Biochemist: The target is a DNA-binding transcriptional regulator of the Lrp family. Where does our nanobody sit?

Structural biologist: On a loop, a helix and neighbouring strands. Structures and binding changes alike are computed, not measured.

Biochemist: Numbering runs sequentially along each chain.

Target: MSDDAPDWTFKDRDTVILSELAADPQRSSRELTKILAEKHDIDVSHVTVSETIRRMREEGVFREAIVPNEKYYTFALFEFKFDPEHFADEWHDAMVSIRDDAHTLFYFLSDGEYQWKSVMMFESPEAQSKWIHEFYKHHGKVVSNLRNSAVHNVLKFRTDPELFERLGGE

Starting binder: EVQLVESGGGLVQPGGSLRLSCAASGYTGSFLMQGWYRQAPGKGREFVAAIDSSGTTYYADSVKGRFTISRDNSKNTVYLQMNSLRAEDTAVYYCAAFSSDEDLSSYWGQGTQVTVSS

Folding the sequences together gives this model.
Amino acid sequence: MSDDAPDWTFKDRDTVILSELAADPQRSSRELTKILAEKHDIDVSHVTVSETIRRMREEGVFREAIVPNEKYYTFALFEFKFDPEHFADEWHDAMVSIRDDAHTLFYFLSDGEYQWKSVMMFESPEAQSKWIHEFYKHHGKVVSNLRNSAVHNVLKFRTDPELFERLGGE
Amino acid sequence: EVQLVESGGGLVQPGGSLRLSCAASGYTGSFLMQGWYRQAPGKGREFVAAIDSSGTTYYADSVKGRFTISRDNSKNTVYLQMNSLRAEDTAVYYCAAFSSDEDLSSYWGQGTQVTVSS
């Protein structure tokens, strides 16, 4: 765990609230209150539930985003391998260009041969090809290789309630 | 603040060896990449060797087989073992480290002189 460990301390109730919110993010605090009472035998006011969610949101306990569905767009995984001979002078501009690109959904560093990776969406395969061409034109010296894989289906896109039990603790 | 402190440069005869060290302080976590670059008078900066966060090493063709980069994570220090030194290796050697955090910063040492001369 990093030096900047979160300050939020989970109560058992918080974990249950997150679990039910993860199952349906559009649930109201009143719906959650009813579920907590009926399913989990937790008796709290809807004001308490609403305030708890508000505080968790303010503290950054969870992320909220609207992510386009891959069946309407061109969805791809990109992997970039550093070229260390030219990296030092141009890496920052290349990384910022990917980070700030509107097509980029997720952008991260990882171990392995291809050190940075992005998940991107494009309006069409032609737009993707154009993006690849422009990236090489402006930043090709920074990478020794770029590979991409089409994402045909997203087989899971949810947080399972049990995850919060495993990550959170008392 | 992040600081890179280089040591180990000096004067050596052709065929000799030197070991450069680069100690990093003020940075928590792993760098995306750390490496050595060199610059001879009147020339541009040249890549020498690098080691990435996974431990994979990279070398310029001109130094392959003669130089070895390594890292001691417990000391936050990167080393360059230079063997079979040649006059063409004469340069100021710079340590560089490249941040993996969101500020995307590059850090450079002050440089250490390596002179290969009889």

Binder Asp52, in CDR2, hydrogen-bonds to target Gln115. How would p.Asp52Thr fare?

Structural biologist: Likely on par with the start. Threonine only grazes target Phe82 and Gln115, so that bond seems dispensable.

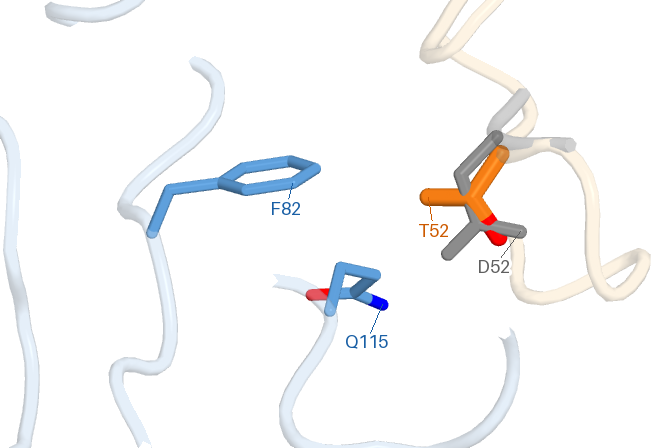
p.Asp52Thr near target Phe82 and Gln115, with the old side chain gray, the new orange and target residues blue. Throughout, dashed lines are the polar contacts of just the one model drawn; the text counts only contacts that most of the models share.

Biochemist: Binder Tyr58 meets target Pro84 and Gln115; in CDR3, Ser99 grazes target Trp91 and Ser106 hydrogen-bonds to it. Does p.Tyr58Asp/p.Ser99Arg/p.Ser106His improve binding?

Structural biologist: No, predicted binding is far worse. No reliable pose emerges, so the cause is unclear.

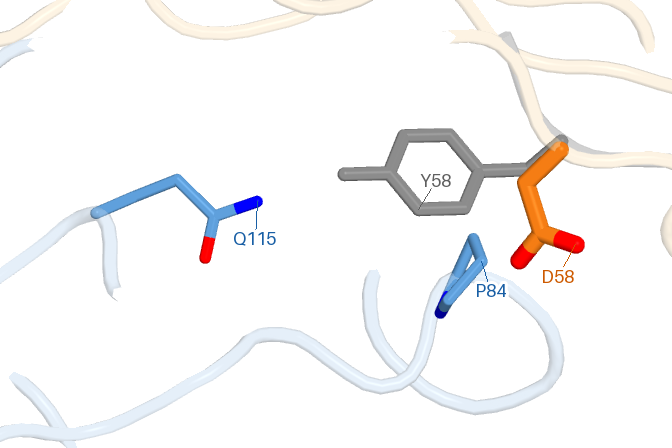
p.Tyr58Asp overlaid on the earlier pose, with target Pro84 and Gln115.

Biochemist: Binder Leu104 lies against target Trp91, His92 and Met95, while Ser105 brushes that tryptophan. Does p.Leu104Phe/p.Ser105Pro strengthen or weaken the complex?

Structural biologist: It greatly weakens the modelled complex, leaving the pose uncertain. Proline might constrain CDR3, but neither replacement is isolated.

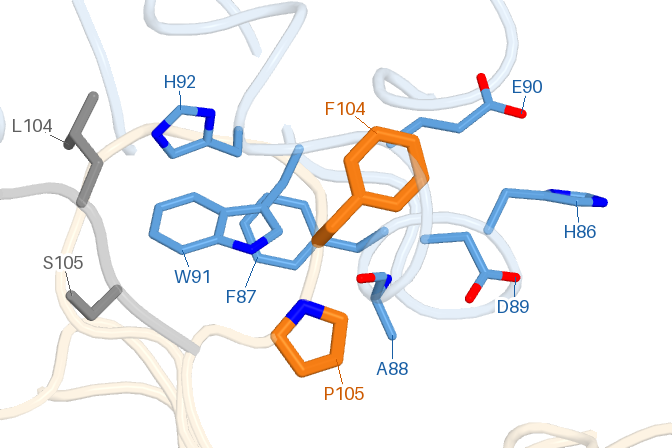
p.Leu104Phe/p.Ser105Pro overlaid on the earlier pose, with target His86 through His92.

Biochemist: Binder Ser100 skims target Leu109. Is binding better with p.Ser100Val?

Structural biologist: No, predicted to be similar. Valine reaches target Met95 and Leu109, perhaps offset by binder Tyr37 losing its bond to target Pro84's backbone.

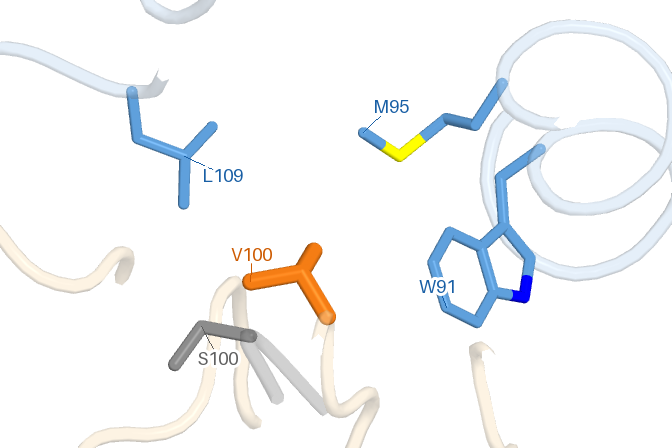
p.Ser100Val with target Trp91, Met95 and Leu109.

Biochemist: Binder Leu32, in CDR1, contacts target Phe82, Phe87, Trp91 and Leu109; Ser54 grazes target Gly112. How would p.Leu32Met/p.Ser54Tyr compare?

Structural biologist: Likely level with the running best. Methionine trades target Phe82 for Met95, tyrosine rests on target Gly112, and binder Leu104 leaves target His92. Gains and losses may cancel.

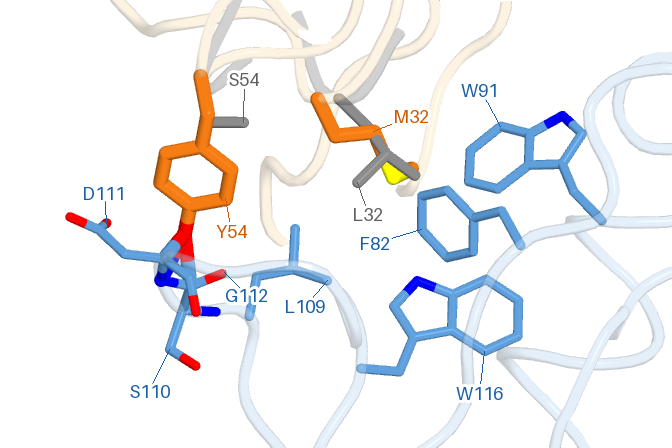
p.Leu32Met/p.Ser54Tyr with target residues including Phe82, Trp91, Leu109 and Gly112.

Biochemist: Binder Asp52 and Tyr58 hydrogen-bond to target Gln115, and Ser99 brushes target Trp91. Does p.Asp52Tyr/p.Tyr58Leu/p.Ser99Gly help?

Structural biologist: No, predicted binding worsens. Tyrosine leans on target Gln115, leucine keeps target Pro84, and glycine has no lasting contact. Both hydrogen bonds vanish, as does binder Ser106's to target Trp91, perhaps too much together.

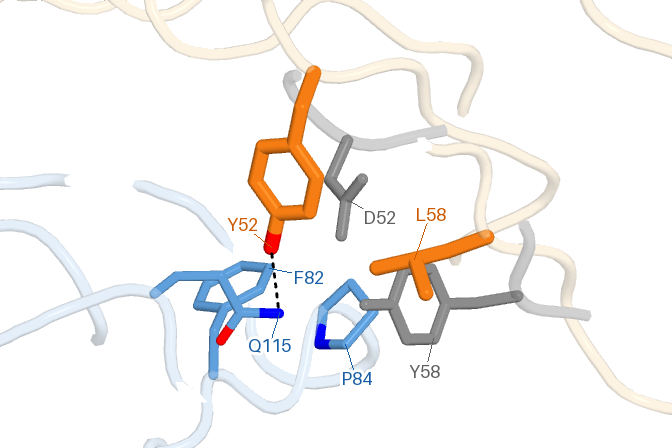
p.Asp52Tyr/p.Tyr58Leu with target Phe82, Pro84 and Gln115.

Biochemist: Binder Phe98, in CDR3, sits against target Phe87, Ala88 and Trp91. Does p.Phe98Leu strengthen or weaken things?

Structural biologist: It strengthens the modelled complex and becomes the running best. Leucine contacts target Phe87, Trp91 and Met95, and the pose shifts. Binder Leu32 exchanges target Phe82 and Trp91 for Trp116, Met33 reaches target Trp91, and Tyr37's hydrogen bond moves to target Glu85's backbone. The smaller side chain may let the surfaces settle together.

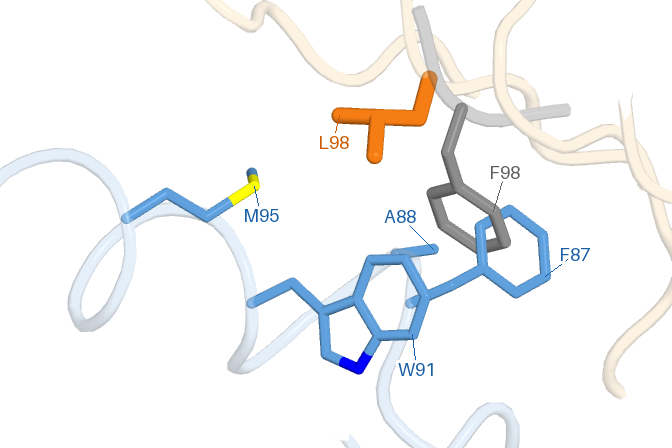
p.Phe98Leu with target Phe87, Ala88, Trp91 and Met95.

Biochemist: Binder Ala96 touches target Phe87, Leu104 now meets target Met95 and Trp116, and Ser106 bonds to target Ala88's backbone. Is p.Ala96Val/p.Leu104Ser/p.Ser106Asn better?

Structural biologist: No, about the same in prediction. Valine and asparagine add packing against target Ala88, serine's backbone bonds to target His92, and binder Asp103 forms a salt bridge with target Arg99. These may compensate for losing leucine's contact with target Trp116.

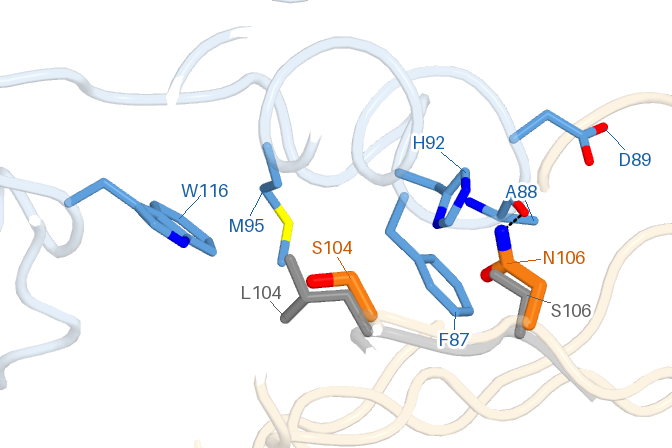
p.Leu104Ser/p.Ser106Asn with target residues including Ala88, His92, Met95 and Trp116.

Biochemist: Binder Leu32 contacts target Leu109 and Trp116, Ser53 has no stable partner, and Leu104 meets target Met95 and Trp116. How would p.Leu32Tyr/p.Ser53Tyr/p.Leu104Phe fare?

Structural biologist: Likely better, so all three carry forward. Binder Tyr32 adds target Trp91 and Gln115, while Tyr53 stays unengaged. Binder Phe104 adds target Val96, Arg99 and Tyr107, plus a backbone bond to His92. Larger rings plausibly fill this hydrophobic surface, though credit cannot be divided. The earlier drop with Phe104 may reflect the proline or the older pose.

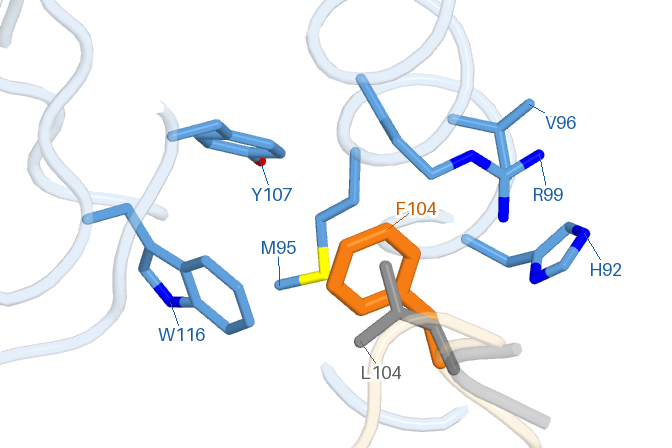
p.Leu104Phe with target His92, Met95, Val96, Arg99, Tyr107 and Trp116.

Biochemist: Binder Thr28 lacks a partner, Gly35 grazes target Phe87, and Leu98 contacts target Phe87, Trp91 and Met95. Does p.Thr28Val/p.Gly35Thr/p.Leu98Ile improve binding?

Structural biologist: No, it lowers predicted binding. Valine and threonine add no contacts, isoleucine misses target Met95, and binder Tyr37 loses backbone bonds to target Glu85 and Phe87 and contact with Ala88. Branching near the binder's backbone may disturb the fit.

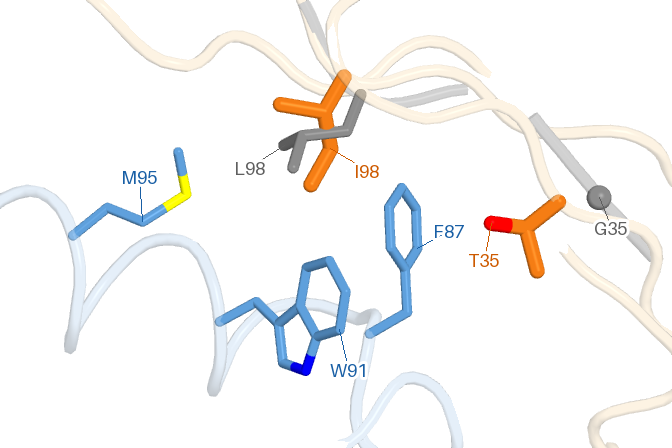
p.Gly35Thr/p.Leu98Ile with target Phe87, Trp91 and Met95.

Biochemist: Binder Gln34 skims target Phe87. Does p.Gln34Met strengthen or weaken the complex?

Structural biologist: Neither, in the model. Methionine's contact is equally faint, which probably explains it.

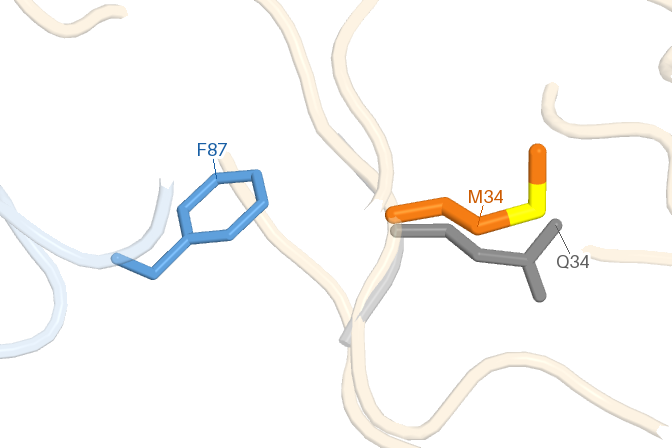
p.Gln34Met beside target Phe87.

Biochemist: Binder Ser54 now has no partner, Ala96 rests on target Phe87, and Ala97 grazes it. Is binding better with p.Ser54Thr/p.Ala96Gly/p.Ala97Gln?

Structural biologist: No, predicted to be worse. Threonine only brushes target Gln115, and glycine and glutamine only brush target Phe87. Losing alanine's methyl against that ring could contribute.

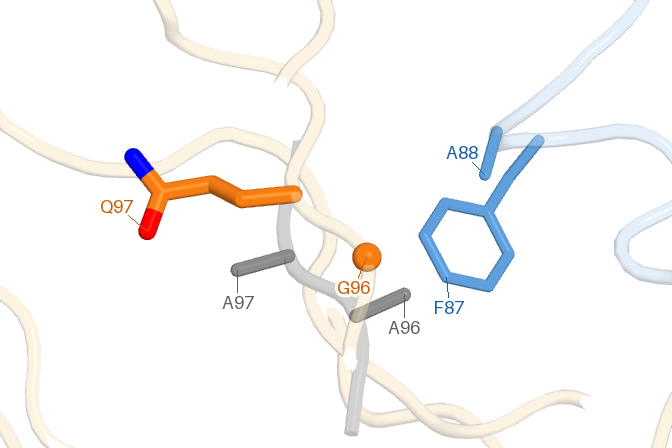
p.Ala96Gly/p.Ala97Gln with target Phe87 and Ala88.

Biochemist: How would p.Ser54Asp fare, at that same unengaged serine?

Structural biologist: Likely on par. Binder Tyr53 reaches target Leu109, but aspartate merely skims target Gln115, suggesting a peripheral position.

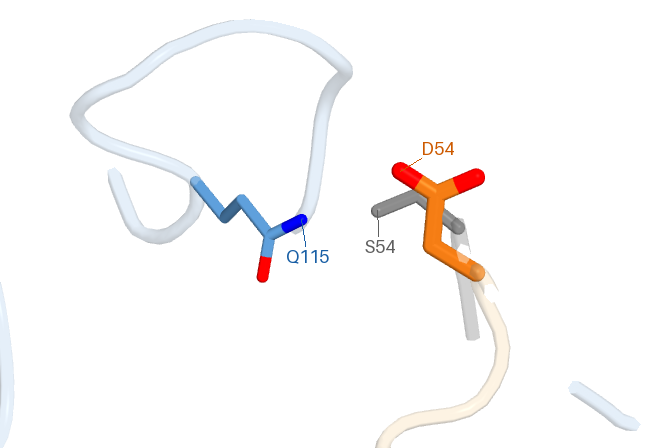
p.Ser54Asp near target Gln115.

Biochemist: Binder Ser105 has no lasting contact. Does p.Ser105Thr help?

Structural biologist: No, it is predicted to be roughly neutral. Threonine grazes target His92, presumably too lightly to matter.

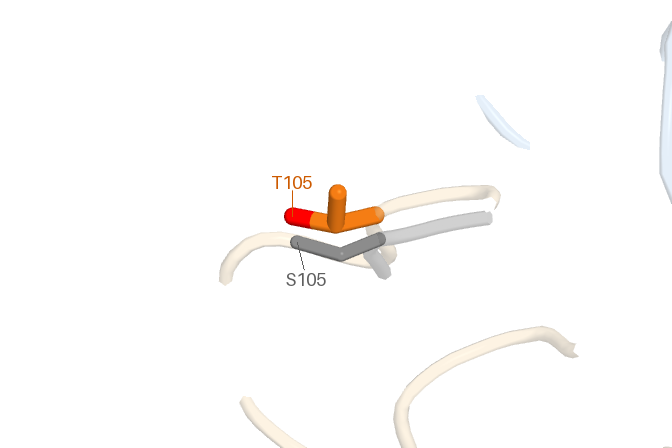
p.Ser105Thr, with no target residue close enough to draw.

Biochemist: Binder Gln34 and Ser100 brush target Phe87 and Leu109, respectively. Does p.Gln34Met/p.Ser100Val strengthen or weaken the complex?

Structural biologist: It strengthens the predicted complex, and both carry forward. Methionine stays marginal, but valine nestles against target Trp116. Binder Phe104 gains packing with target His92, while Glu102 loses a backbone bond to target Arg99. Since methionine alone is neutral, valine probably matters, perhaps with its help. Valine is neutral in the starting design, so its surroundings seem to count.

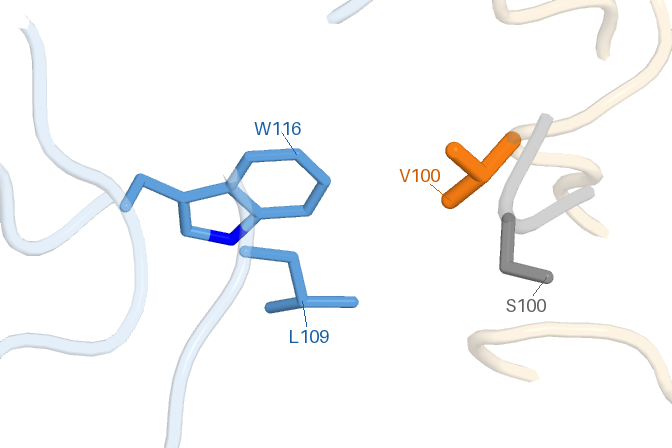
p.Ser100Val with target Leu109 and Trp116.

Biochemist: Binder Thr57 and Glu102 lack partners, and Ser105 now grazes target His92. Is p.Thr57Ala/p.Glu102Asn/p.Ser105Thr better?

Structural biologist: No, predicted binding is similar. These positions remain peripheral, and binder Tyr32 loses a hydrogen bond to target Trp116 without evident cost.

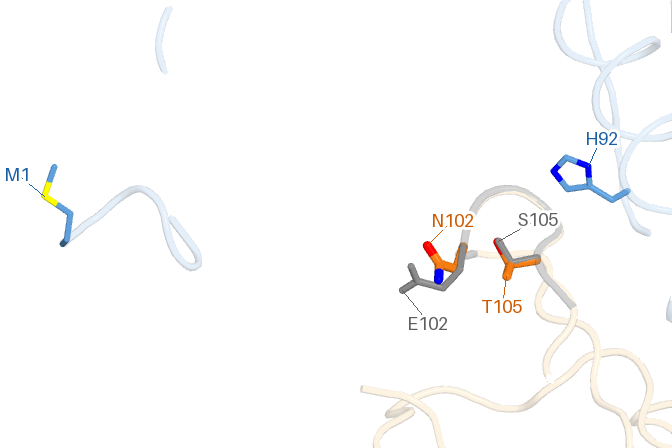
p.Glu102Asn/p.Ser105Thr with target Met1 and His92.

Biochemist: Which design is best overall?

Structural biologist: The one carrying p.Leu32Tyr/p.Gln34Met/p.Ser53Tyr/p.Phe98Leu/p.Ser100Val/p.Leu104Phe. It is predicted to bind far better than the start, with moderate confidence in its interface.

Final binder: EVQLVESGGGLVQPGGSLRLSCAASGYTGSFYMMGWYRQAPGKGREFVAAIDYSGTTYYADSVKGRFTISRDNSKNTVYLQMNSLRAEDTAVYYCAALSVDEDFSSYWGQGTQVTVSS

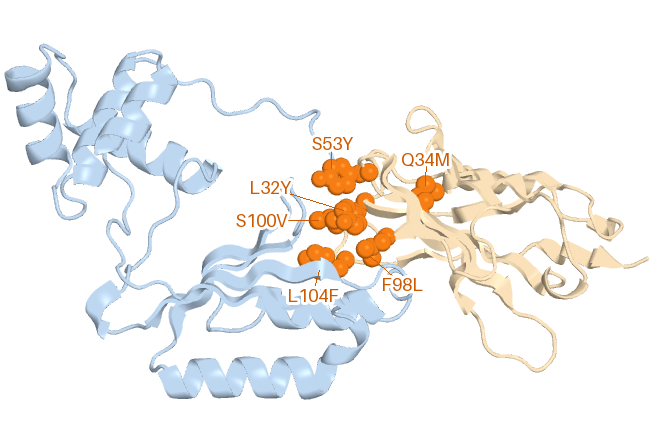
The final complex, target pale blue and binder pale orange, with side chains differing from the start as orange spheres.

Biochemist: What does this target want?

Structural biologist: The predictions favor hydrophobic coverage of its Phe87, Trp91 and Trp116. On the binder, that means leucine rather than phenylalanine at 98, valine at 100, and aromatics at 32 and 104, though those rings gain only as part of a group. Binder Tyr37 and Ser106 hydrogen-bond to the target loop's backbone, Met33, Phe47 and Ala96 surround target Phe87, and Asp103 pairs with target Arg99.

The predictions argue against combinations that replace binder Tyr58 and Ser99, introduce Pro105 or Gly96, or pair Thr35 with Ile98, although none of these is isolated. Small polar swaps at binder 52, 54 and 105 offer no predicted gain.